Scientist: A tryptophan on a helix, with acidic residues nearby, marks the site where this antibody Fv sits on its target, a histidine kinase from Pseudomonadota.

The target sequence: MTIARPVATAVAALLMIAPAFAKNFAVPTKNPAVTITVPNDWKTQAIGYGYSARPQDESVFFSVEFADARNIDKMMATNDAWMKENKIKKVEPIKADAPLNGIPATVFQYRTTDENGPTKVDFILLPAGENRVIMLTVWGSDEEREAHGNELDAIFGSIKSIN

The starting antibody: VH: EVQLVQSGAEVKKPGESLKISCKGSGYKFTSSRIGWVRQMPGKGLEWMGIIHLYDSDIRYSPSFQGQVTISADKSITTAYLQWSSLKASDTAMYYCARIYQKRPSIKADLWGQGTLVTVSS VL: DIVMTQTPLSSPVTLGQPASISCRSSQSLLGYRWGNFLSWLQQRPGQPPRLLIYEARYRASGVPDRFSGSGAGTDFTLKISRVEAEDVGVYYCMQTRQLPYTFGGGTKVEIK

Predicted structure:
Amino acid sequence: MTIARPVATAVAALLMIAPAFAKNFAVPTKNPAVTITVPNDWKTQAIGYGYSARPQDESVFFSVEFADARNIDKMMATNDAWMKENKIKKVEPIKADAPLNGIPATVFQYRTTDENGPTKVDFILLPAGENRVIMLTVWGSDEEREAHGNELDAIFGSIKSIN
Amino acid sequence: EVQLVQSGAEVKKPGESLKISCKGSGYKFTSSRIGWVRQMPGKGLEWMGIIHLYDSDIRYSPSFQGQVTISADKSITTAYLQWSSLKASDTAMYYCARIYQKRPSIKADLWGQGTLVTVSS
Amino acid sequence: DIVMTQTPLSSPVTLGQPASISCRSSQSLLGYRWGNFLSWLQQRPGQPPRLLIYEARYRASGVPDRFSGSGAGTDFTLKISRVEAEDVGVYYCMQTRQLPYTFGGGTKVEIK
């Protein structure tokens, strides 16, 4: 009578626990437009229109925010104030249209400077149906984003439209 | 090792000039700011001003505007605090601090050991 | 300028007992899309200041978990759950919401 099979079963059970190392968000919380998954070890915070997230070294900033017709102008108007409070020099952005996971997106990219030197800010607008919009914000230099490239790719790849 | 090392203690007379230094090492000096903080004997901390090392932007606290000069020499990773004419009331401990912003936290995460300046007749 | 008000001025504490320090700002320290621009500093006798807490609640590297920060907007608290001899010193809150940055008046923690 051998007992080798129970050990294999225990190993499989331990592997089933490992996939729980991520945070899921529905944005907005009520009547969501998208879901997004962020690594469990990232610092996350609820903000007025959604969530923000950063890796532990705080080298890259990410946020996902929701707007409907009543608050979209207010959300867009805070982009300049947010850049100013973070010492991000205002420049003319490059505008581009490109899909994100098959979702049509408009990107506003600022190649500029912050307190740490050269940096990049992207505001990415996704339609969310019925005069609703999702805005993604990414802030960090090309080098800093590359250092977190696998994690950022996973975050972006996780974005799913509920509609 | 990541550190800020300040110049040594100074004993001066009123009316003399003085320039004290703060040398950063072990990190990219130009990717942060250096703030200067005064601590008068037995008193708390007072913000004097800040230099943003990437573009050499300088901002003074209003009570120190025109009283001191903040500067830096990036080639030797050193920031400076300077008086053209010292007063007895300038007797204090002076600290430099690295003001580091990493998206979007702003924190004074590294401090020099301090430079004691004594101004007396 | 943002005025920072700390209480108490002095906190004599029996070893192993908790300490609680309050800081109030004259304006909200909450950032756009972000948390609070509030730090806590420790200055041990004869030493430079040391960062303890940033963004009101995150411990800096190497800071023991007996130190915790809380609060938002204009009201903030630093707690030491069990004061040790090495915790003697002066504690300052510092706002980094806008220049000029400003400090609270300090709270002296000492063993009685």

Colleague: Every structure and effect here is predicted, and none comes from measurement. HC and LC mark the antibody's heavy and light chains, each numbered sequentially, and unprefixed residues are the target's. The parent is the best design so far.

Scientist: Take HC His52 to Phe with LC Phe37 to Tyr. The histidine grazes Asp114 and Glu115, and the old phenylalanine grazes Glu85. Do these swaps sacrifice binding strength?

Colleague: No, predicted strength improves greatly, and this becomes the parent. HC Phe52 lies against Lys87, while LC Tyr37 makes no lasting contact. A nonpolar ring may suit the lysine's hydrocarbon stem, but neither swap is tested alone.

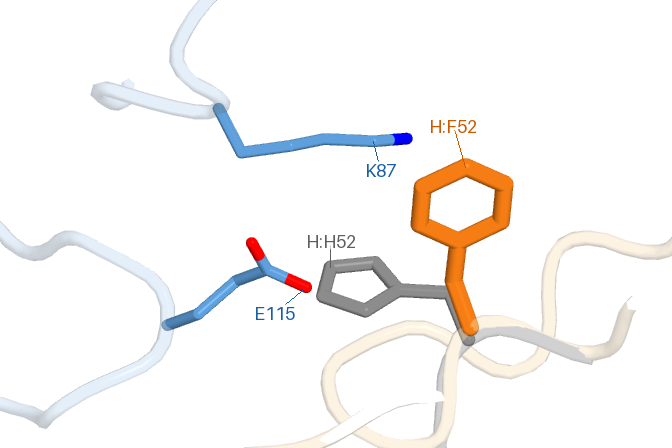
HC His52 to Phe near Lys87 and Glu115, with the old binder overlaid on the new pose, the old side chain gray, the new orange and target residues blue. Only one of the repeated predictions is pictured each time, with dashes for its possible hydrogen bonds; the discussion ignores those that don't recur across predictions.

Scientist: HC Tyr100 has no stable contact, and HC Gln101 hydrogen-bonds to Asn86. Would HC Tyr100 to Gln with HC Gln101 to Ser bind any differently from the parent?

Colleague: No, essentially no differently in the prediction, so the parent stays. The serine bonds to Glu115 instead, perhaps an even trade.

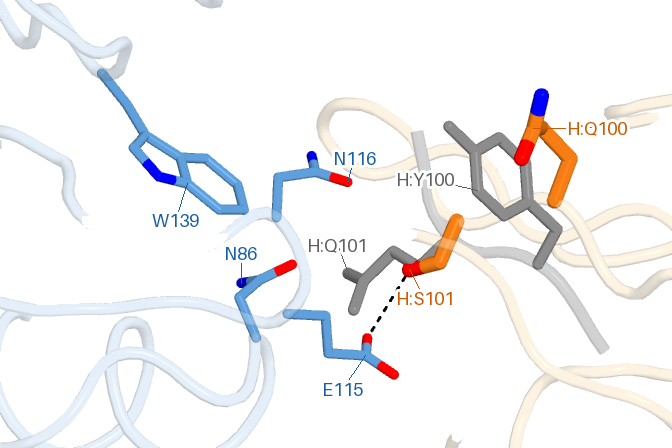
HC Tyr100 to Gln and HC Gln101 to Ser, with Asn86, Glu115 and Asn116.

Scientist: LC Trp34 rests on Arg54 and Phe61. Determine whether binding rises after LC Trp34 to Gly.

Colleague: Yes, predicted binding rises, and the swap is kept. Glycine only brushes Gln45 and Ile47, but HC Pro104 and HC Ser105 now engage Arg54, and HC Arg103 gains a backbone hydrogen bond with Glu58. Removing the bulky ring may let the HC CDR3 loop settle in.

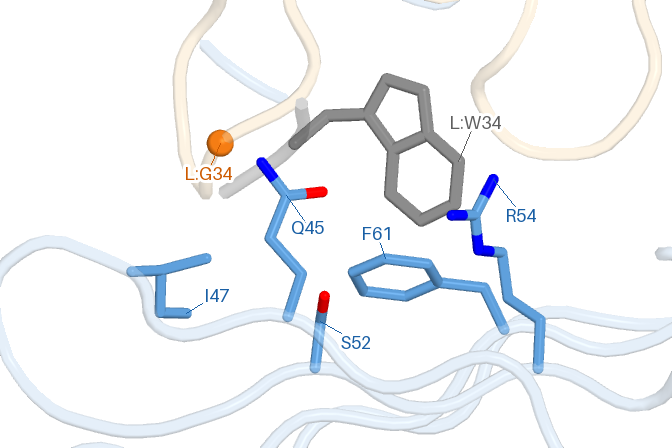
LC Trp34 to Gly, with Gln45, Ile47, Arg54 and Phe61.

Scientist: HC Arg103 forms salt bridges with Asp114 and Glu144, hydrogen-bonds to Glu58, Ser59 and Thr119, and lies against Trp139 and Gly140. Does HC Arg103 to Lys sacrifice strength?

Colleague: No, computed strength improves, giving a new parent. Lysine gives up Asp114 and Thr119, keeps the other partners and nestles against Ser59 and Val60. Nearby, HC Ser105 switches from Arg54 to Glu58, and HC Lys107 loses its Glu58 bridge. The slimmer cation may simply fit better.

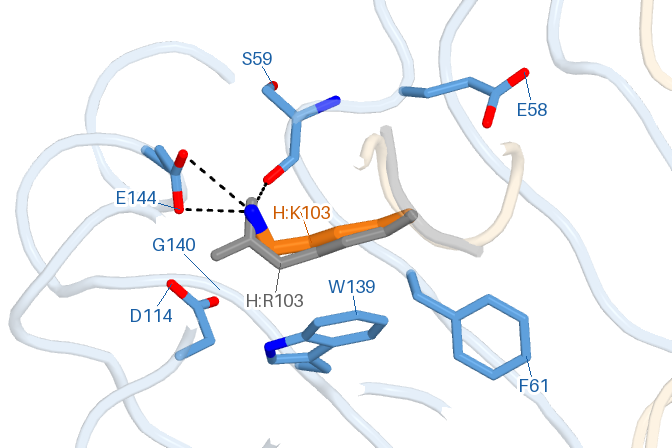
HC Arg103 to Lys, with Ser59, Asp114, Trp139 and Glu144.

Scientist: HC Thr30 scarcely reaches Glu115. Would HC Thr30 to Ala change binding?

Colleague: No, modelled binding is essentially unchanged, and the parent stands. Alanine is just as peripheral, which probably explains it.

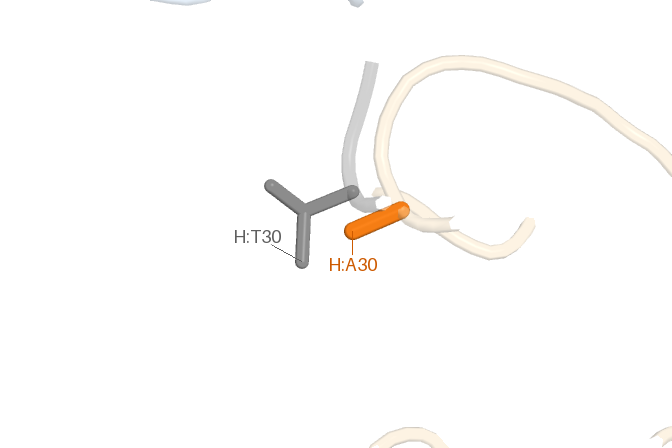
HC Thr30 to Ala, with no target residue close enough to draw.

Scientist: HC Lys103 touches Glu58 through Val60, Trp139, Gly140 and Glu144, while LC Gly31 skims Glu85. Determine whether binding rises after HC Lys103 to Phe with LC Gly31 to Ser.

Colleague: No, predicted binding stays flat, and neither is kept. The serine has no regular partner. The ring meets Phe61, Trp82, Asn86 and Trp139, and HC Asp55 pairs with Lys87, which together may offset the lost Glu144 salt bridge.

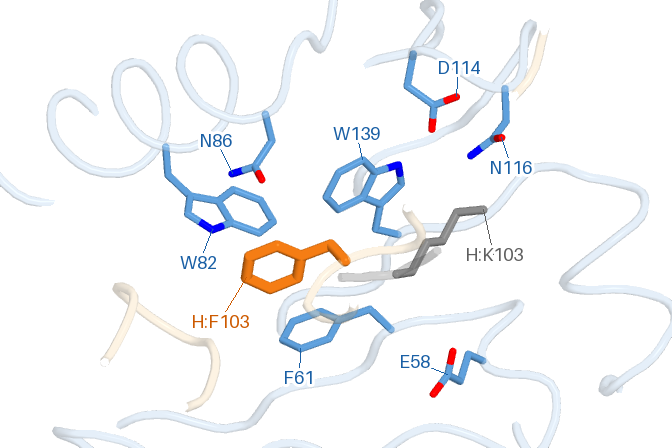
HC Lys103 to Phe, with Phe61, Trp82, Asn86 and Trp139.

Scientist: Now HC Lys103 to Arg, from that same pocket, with LC Arg33 to Pro. LC Arg33 bridges to Glu65, bonds to Asn79 and touches Ile47, Phe61 and Trp82. Is strength sacrificed?

Colleague: Yes, a great deal of predicted strength, so the parent stays. HC Arg103 regains Asp114 and Thr119. Proline still touches Phe61 and Trp82 but loses Glu65 and Asn79, and neighboring LC Tyr32 loses its backbone bond to Glu85. Arginine already trails lysine at HC 103, but this larger drop suggests that proline also costs something.

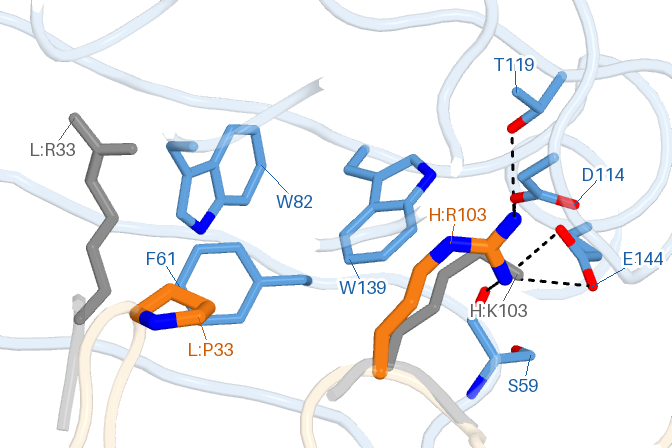
HC Lys103 to Arg and LC Arg33 to Pro, with Phe61, Trp82, Asp114 and Glu144.

Scientist: HC Pro104 sits on Arg54 and Phe61, and LC Tyr54, in the framework, hydrogen-bonds to Lys43. Would HC Pro104 to Tyr with LC Tyr54 to Lys bind differently?

Colleague: Yes, more weakly by prediction, and both are dropped. HC Tyr104 additionally reaches Trp82. LC Lys54 pairs with Glu58 but sits near the positive Lys43, and LC Tyr32 again loses its backbone bond. Repulsion or crowding could be responsible.

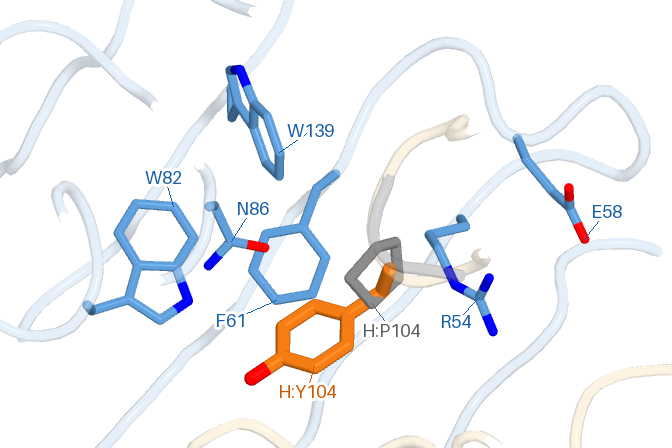
HC Pro104 to Tyr, with Arg54, Phe61 and Trp82.

Scientist: LC Tyr32 lies along Thr78, Ala81, Trp82 and Glu85, with a backbone bond to Glu85, which also pairs with LC Arg97. Determine whether binding rises after LC Tyr32 to Phe with LC Arg97 to Asn.

Colleague: No, computed binding falls sharply, and the parent remains. Phenylalanine keeps only Thr78 and Trp82, and asparagine finds no steady partner. A looser hold on this helix is a plausible cause, though the swaps cannot be separated.

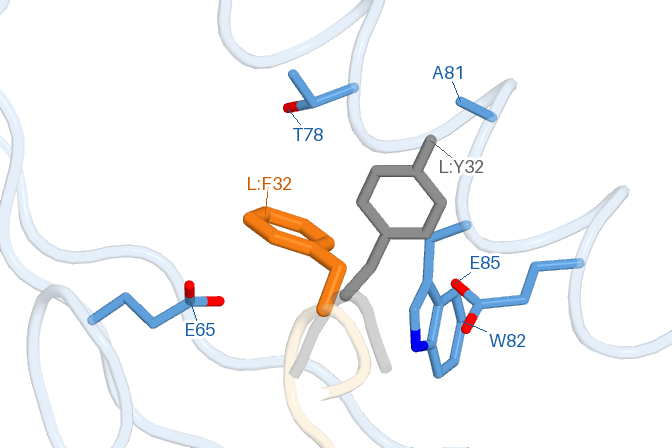
LC Tyr32 to Phe, with Thr78, Ala81, Trp82 and Glu85.

Scientist: In this parent, HC Tyr100 just grazes Asn116. Does HC Tyr100 to His sacrifice strength?

Colleague: No, predicted strength is preserved, and the parent is unchanged. Histidine makes no lasting contact, so the position seems to contribute little, although HC Gln101 picks up Glu115 and Asn116.

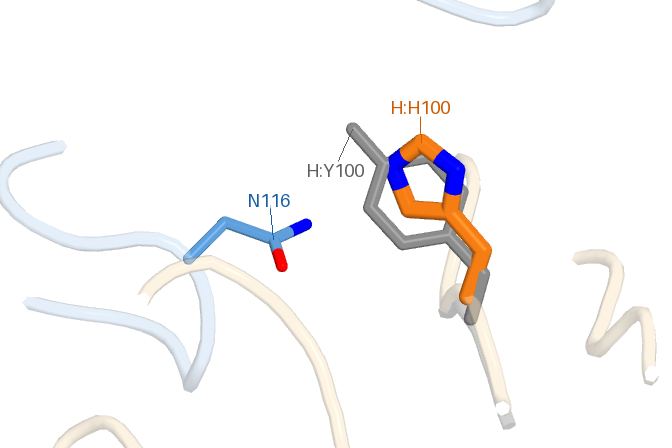
HC Tyr100 to His, with Asn116.

Scientist: Would HC Thr30 to Leu, at that glancing contact with Glu115, make the antibody bind differently?

Colleague: No, essentially no differently as modelled, so threonine stays. Even leucine hardly reaches Glu115, suggesting the position is too remote to matter.

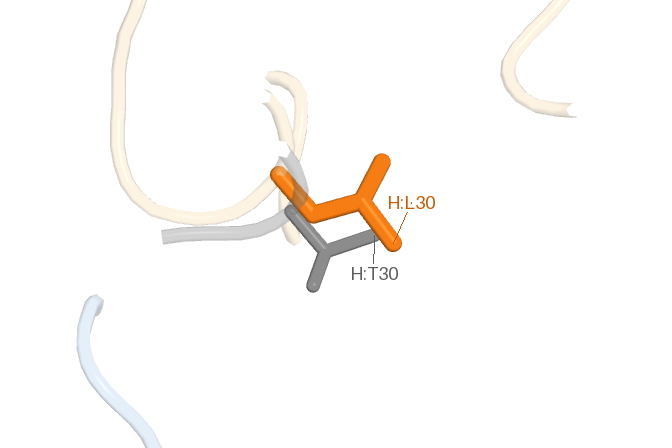
HC Thr30 to Leu, with no target residue near enough to show.

Scientist: HC Pro104 rests on Arg54 and Phe61, and LC Gly34 brushes Gln45 and Ile47. Determine whether binding rises after HC Pro104 to Val with LC Gly34 to Ala.

Colleague: Yes, predicted binding rises, and both are carried forward. Their partners are unchanged, so their own contacts don't explain it. The loop may seat better: HC Gln101 gains a backbone bond to Asn116, HC Lys102 meets Ser59, and HC Lys103 meets Phe61 while losing its backbone bond with Glu58.

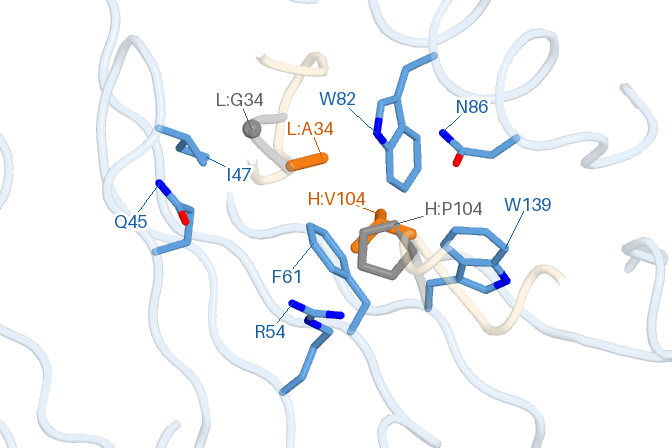
HC Pro104 to Val and LC Gly34 to Ala, with Gln45, Ile47, Arg54 and Phe61.

Scientist: LC Tyr32 now touches Thr78 and Trp82, with its backbone bond going to Trp82. LC Arg33 holds Glu65 and Asn79 and touches Ile47 and Trp82. Does LC Tyr32 to Phe with LC Arg33 to Phe sacrifice strength?

Colleague: Yes, the predicted loss is large, and neither is kept. Both rings touch Trp82, but the backbone bond, the Glu65 salt bridge and the Asn79 bond vanish. Nonpolar packing probably cannot replace those polar links.

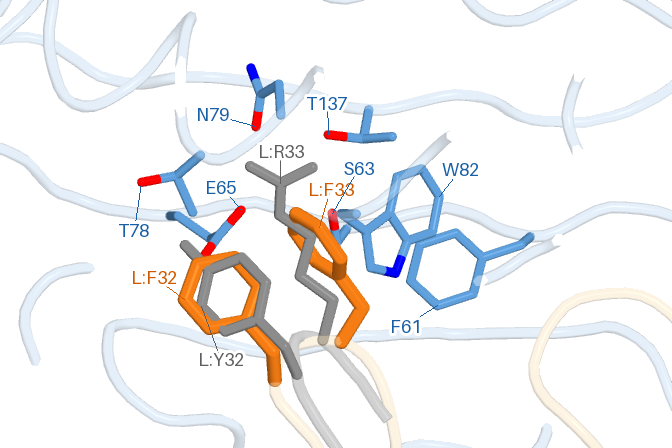
LC Tyr32 to Phe and LC Arg33 to Phe, with Glu65, Thr78, Asn79 and Trp82.

Scientist: HC Lys102 bonds to the Asp57 backbone and lies against Glu58 and Ser59. Would HC Lys102 to Arg bind differently?

Colleague: No, expected binding is about the same, so lysine stays. Arginine trades the Asp57 bond for a salt bridge with Glu144, apparently without net benefit.

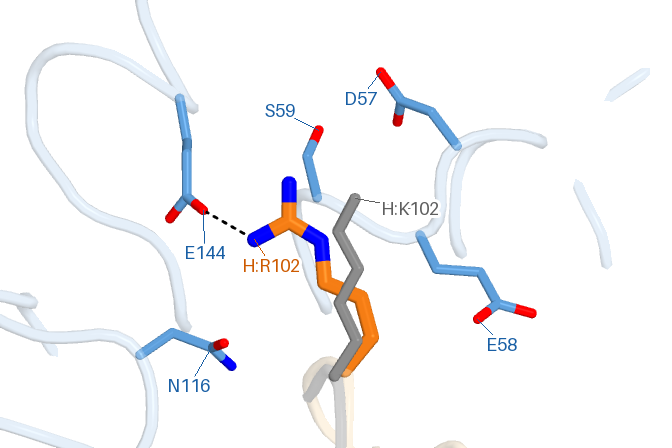
HC Lys102 to Arg, with Asp57, Glu58, Ser59 and Glu144.

Scientist: LC Tyr32 sits on Thr78 and Trp82, and LC Arg97 pairs with Glu85. Determine whether binding rises after LC Tyr32 to Lys with LC Arg97 to Glu.

Colleague: No, it stays flat in the prediction, and the parent holds. Lysine keeps the packing and backbone bond with Trp82, while glutamate has no stable contact. The Glu85 bridge thus looks dispensable, though a new bridge from HC Asp55 to Lys87 may compensate. Its loss alone is unlikely to explain the drop with LC Phe32 and LC Asn97.

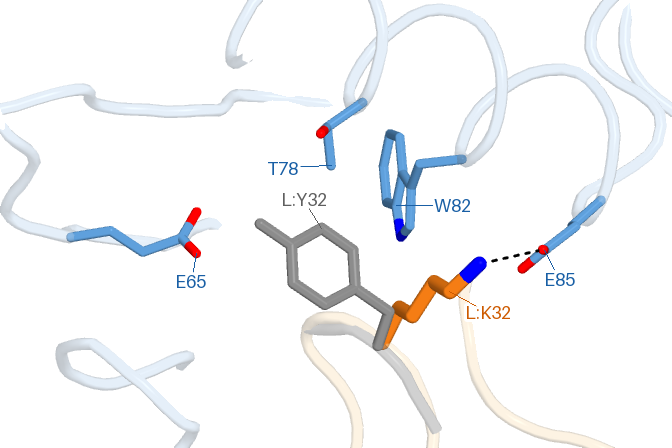
LC Tyr32 to Lys, with Thr78, Trp82 and Glu85.

Scientist: Which design comes out best overall?

Colleague: The one carrying HC Phe52, HC Lys103, HC Val104, LC Ala34 and LC Tyr37. It is predicted to bind far better than the start, with a confidently modelled interface.

Its sequence: VH: EVQLVQSGAEVKKPGESLKISCKGSGYKFTSSRIGWVRQMPGKGLEWMGIIFLYDSDIRYSPSFQGQVTISADKSITTAYLQWSSLKASDTAMYYCARIYQKKVSIKADLWGQGTLVTVSS VL: DIVMTQTPLSSPVTLGQPASISCRSSQSLLGYRAGNYLSWLQQRPGQPPRLLIYEARYRASGVPDRFSGSGAGTDFTLKISRVEAEDVGVYYCMQTRQLPYTFGGGTKVEIK

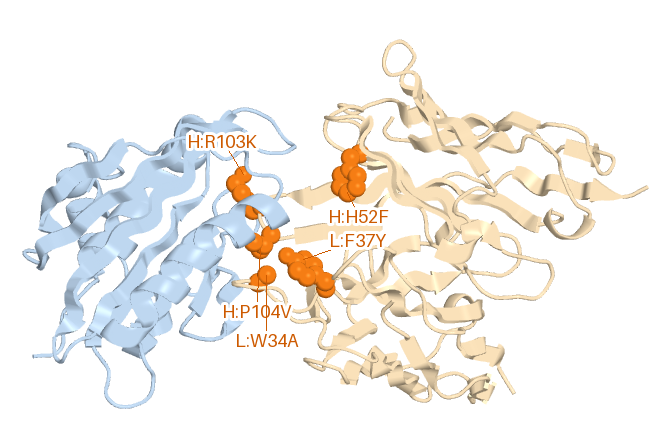
The whole final complex, target pale blue and antibody pale orange, with side chains that differ from the start as orange spheres.

Scientist: So what does this target want from a binder?

Colleague: The predictions favor an interface carried by HC CDR3 and LC CDR1, with positive side chains reaching acids beside aromatic residues. At HC 103, near Trp139 and Glu144, lysine beats arginine, and phenylalanine appears tolerated. At LC 33 they favor arginine for Glu65 and Asn79, and at LC 32 tyrosine or lysine with a backbone bond to the helix, though that evidence comes from paired swaps.

They also favor a small residue at LC 34 and, again from pairs, valine at HC 104 against Arg54 and Phe61, and phenylalanine at HC 52 against Lys87. HC 102 accepts lysine or arginine, while the swaps at HC 30 and HC 100 change little. They advise against tryptophan at LC 34, tyrosine at HC 104 combined with lysine at LC 54, and combinations that strip the polar links from LC 32 and LC 33.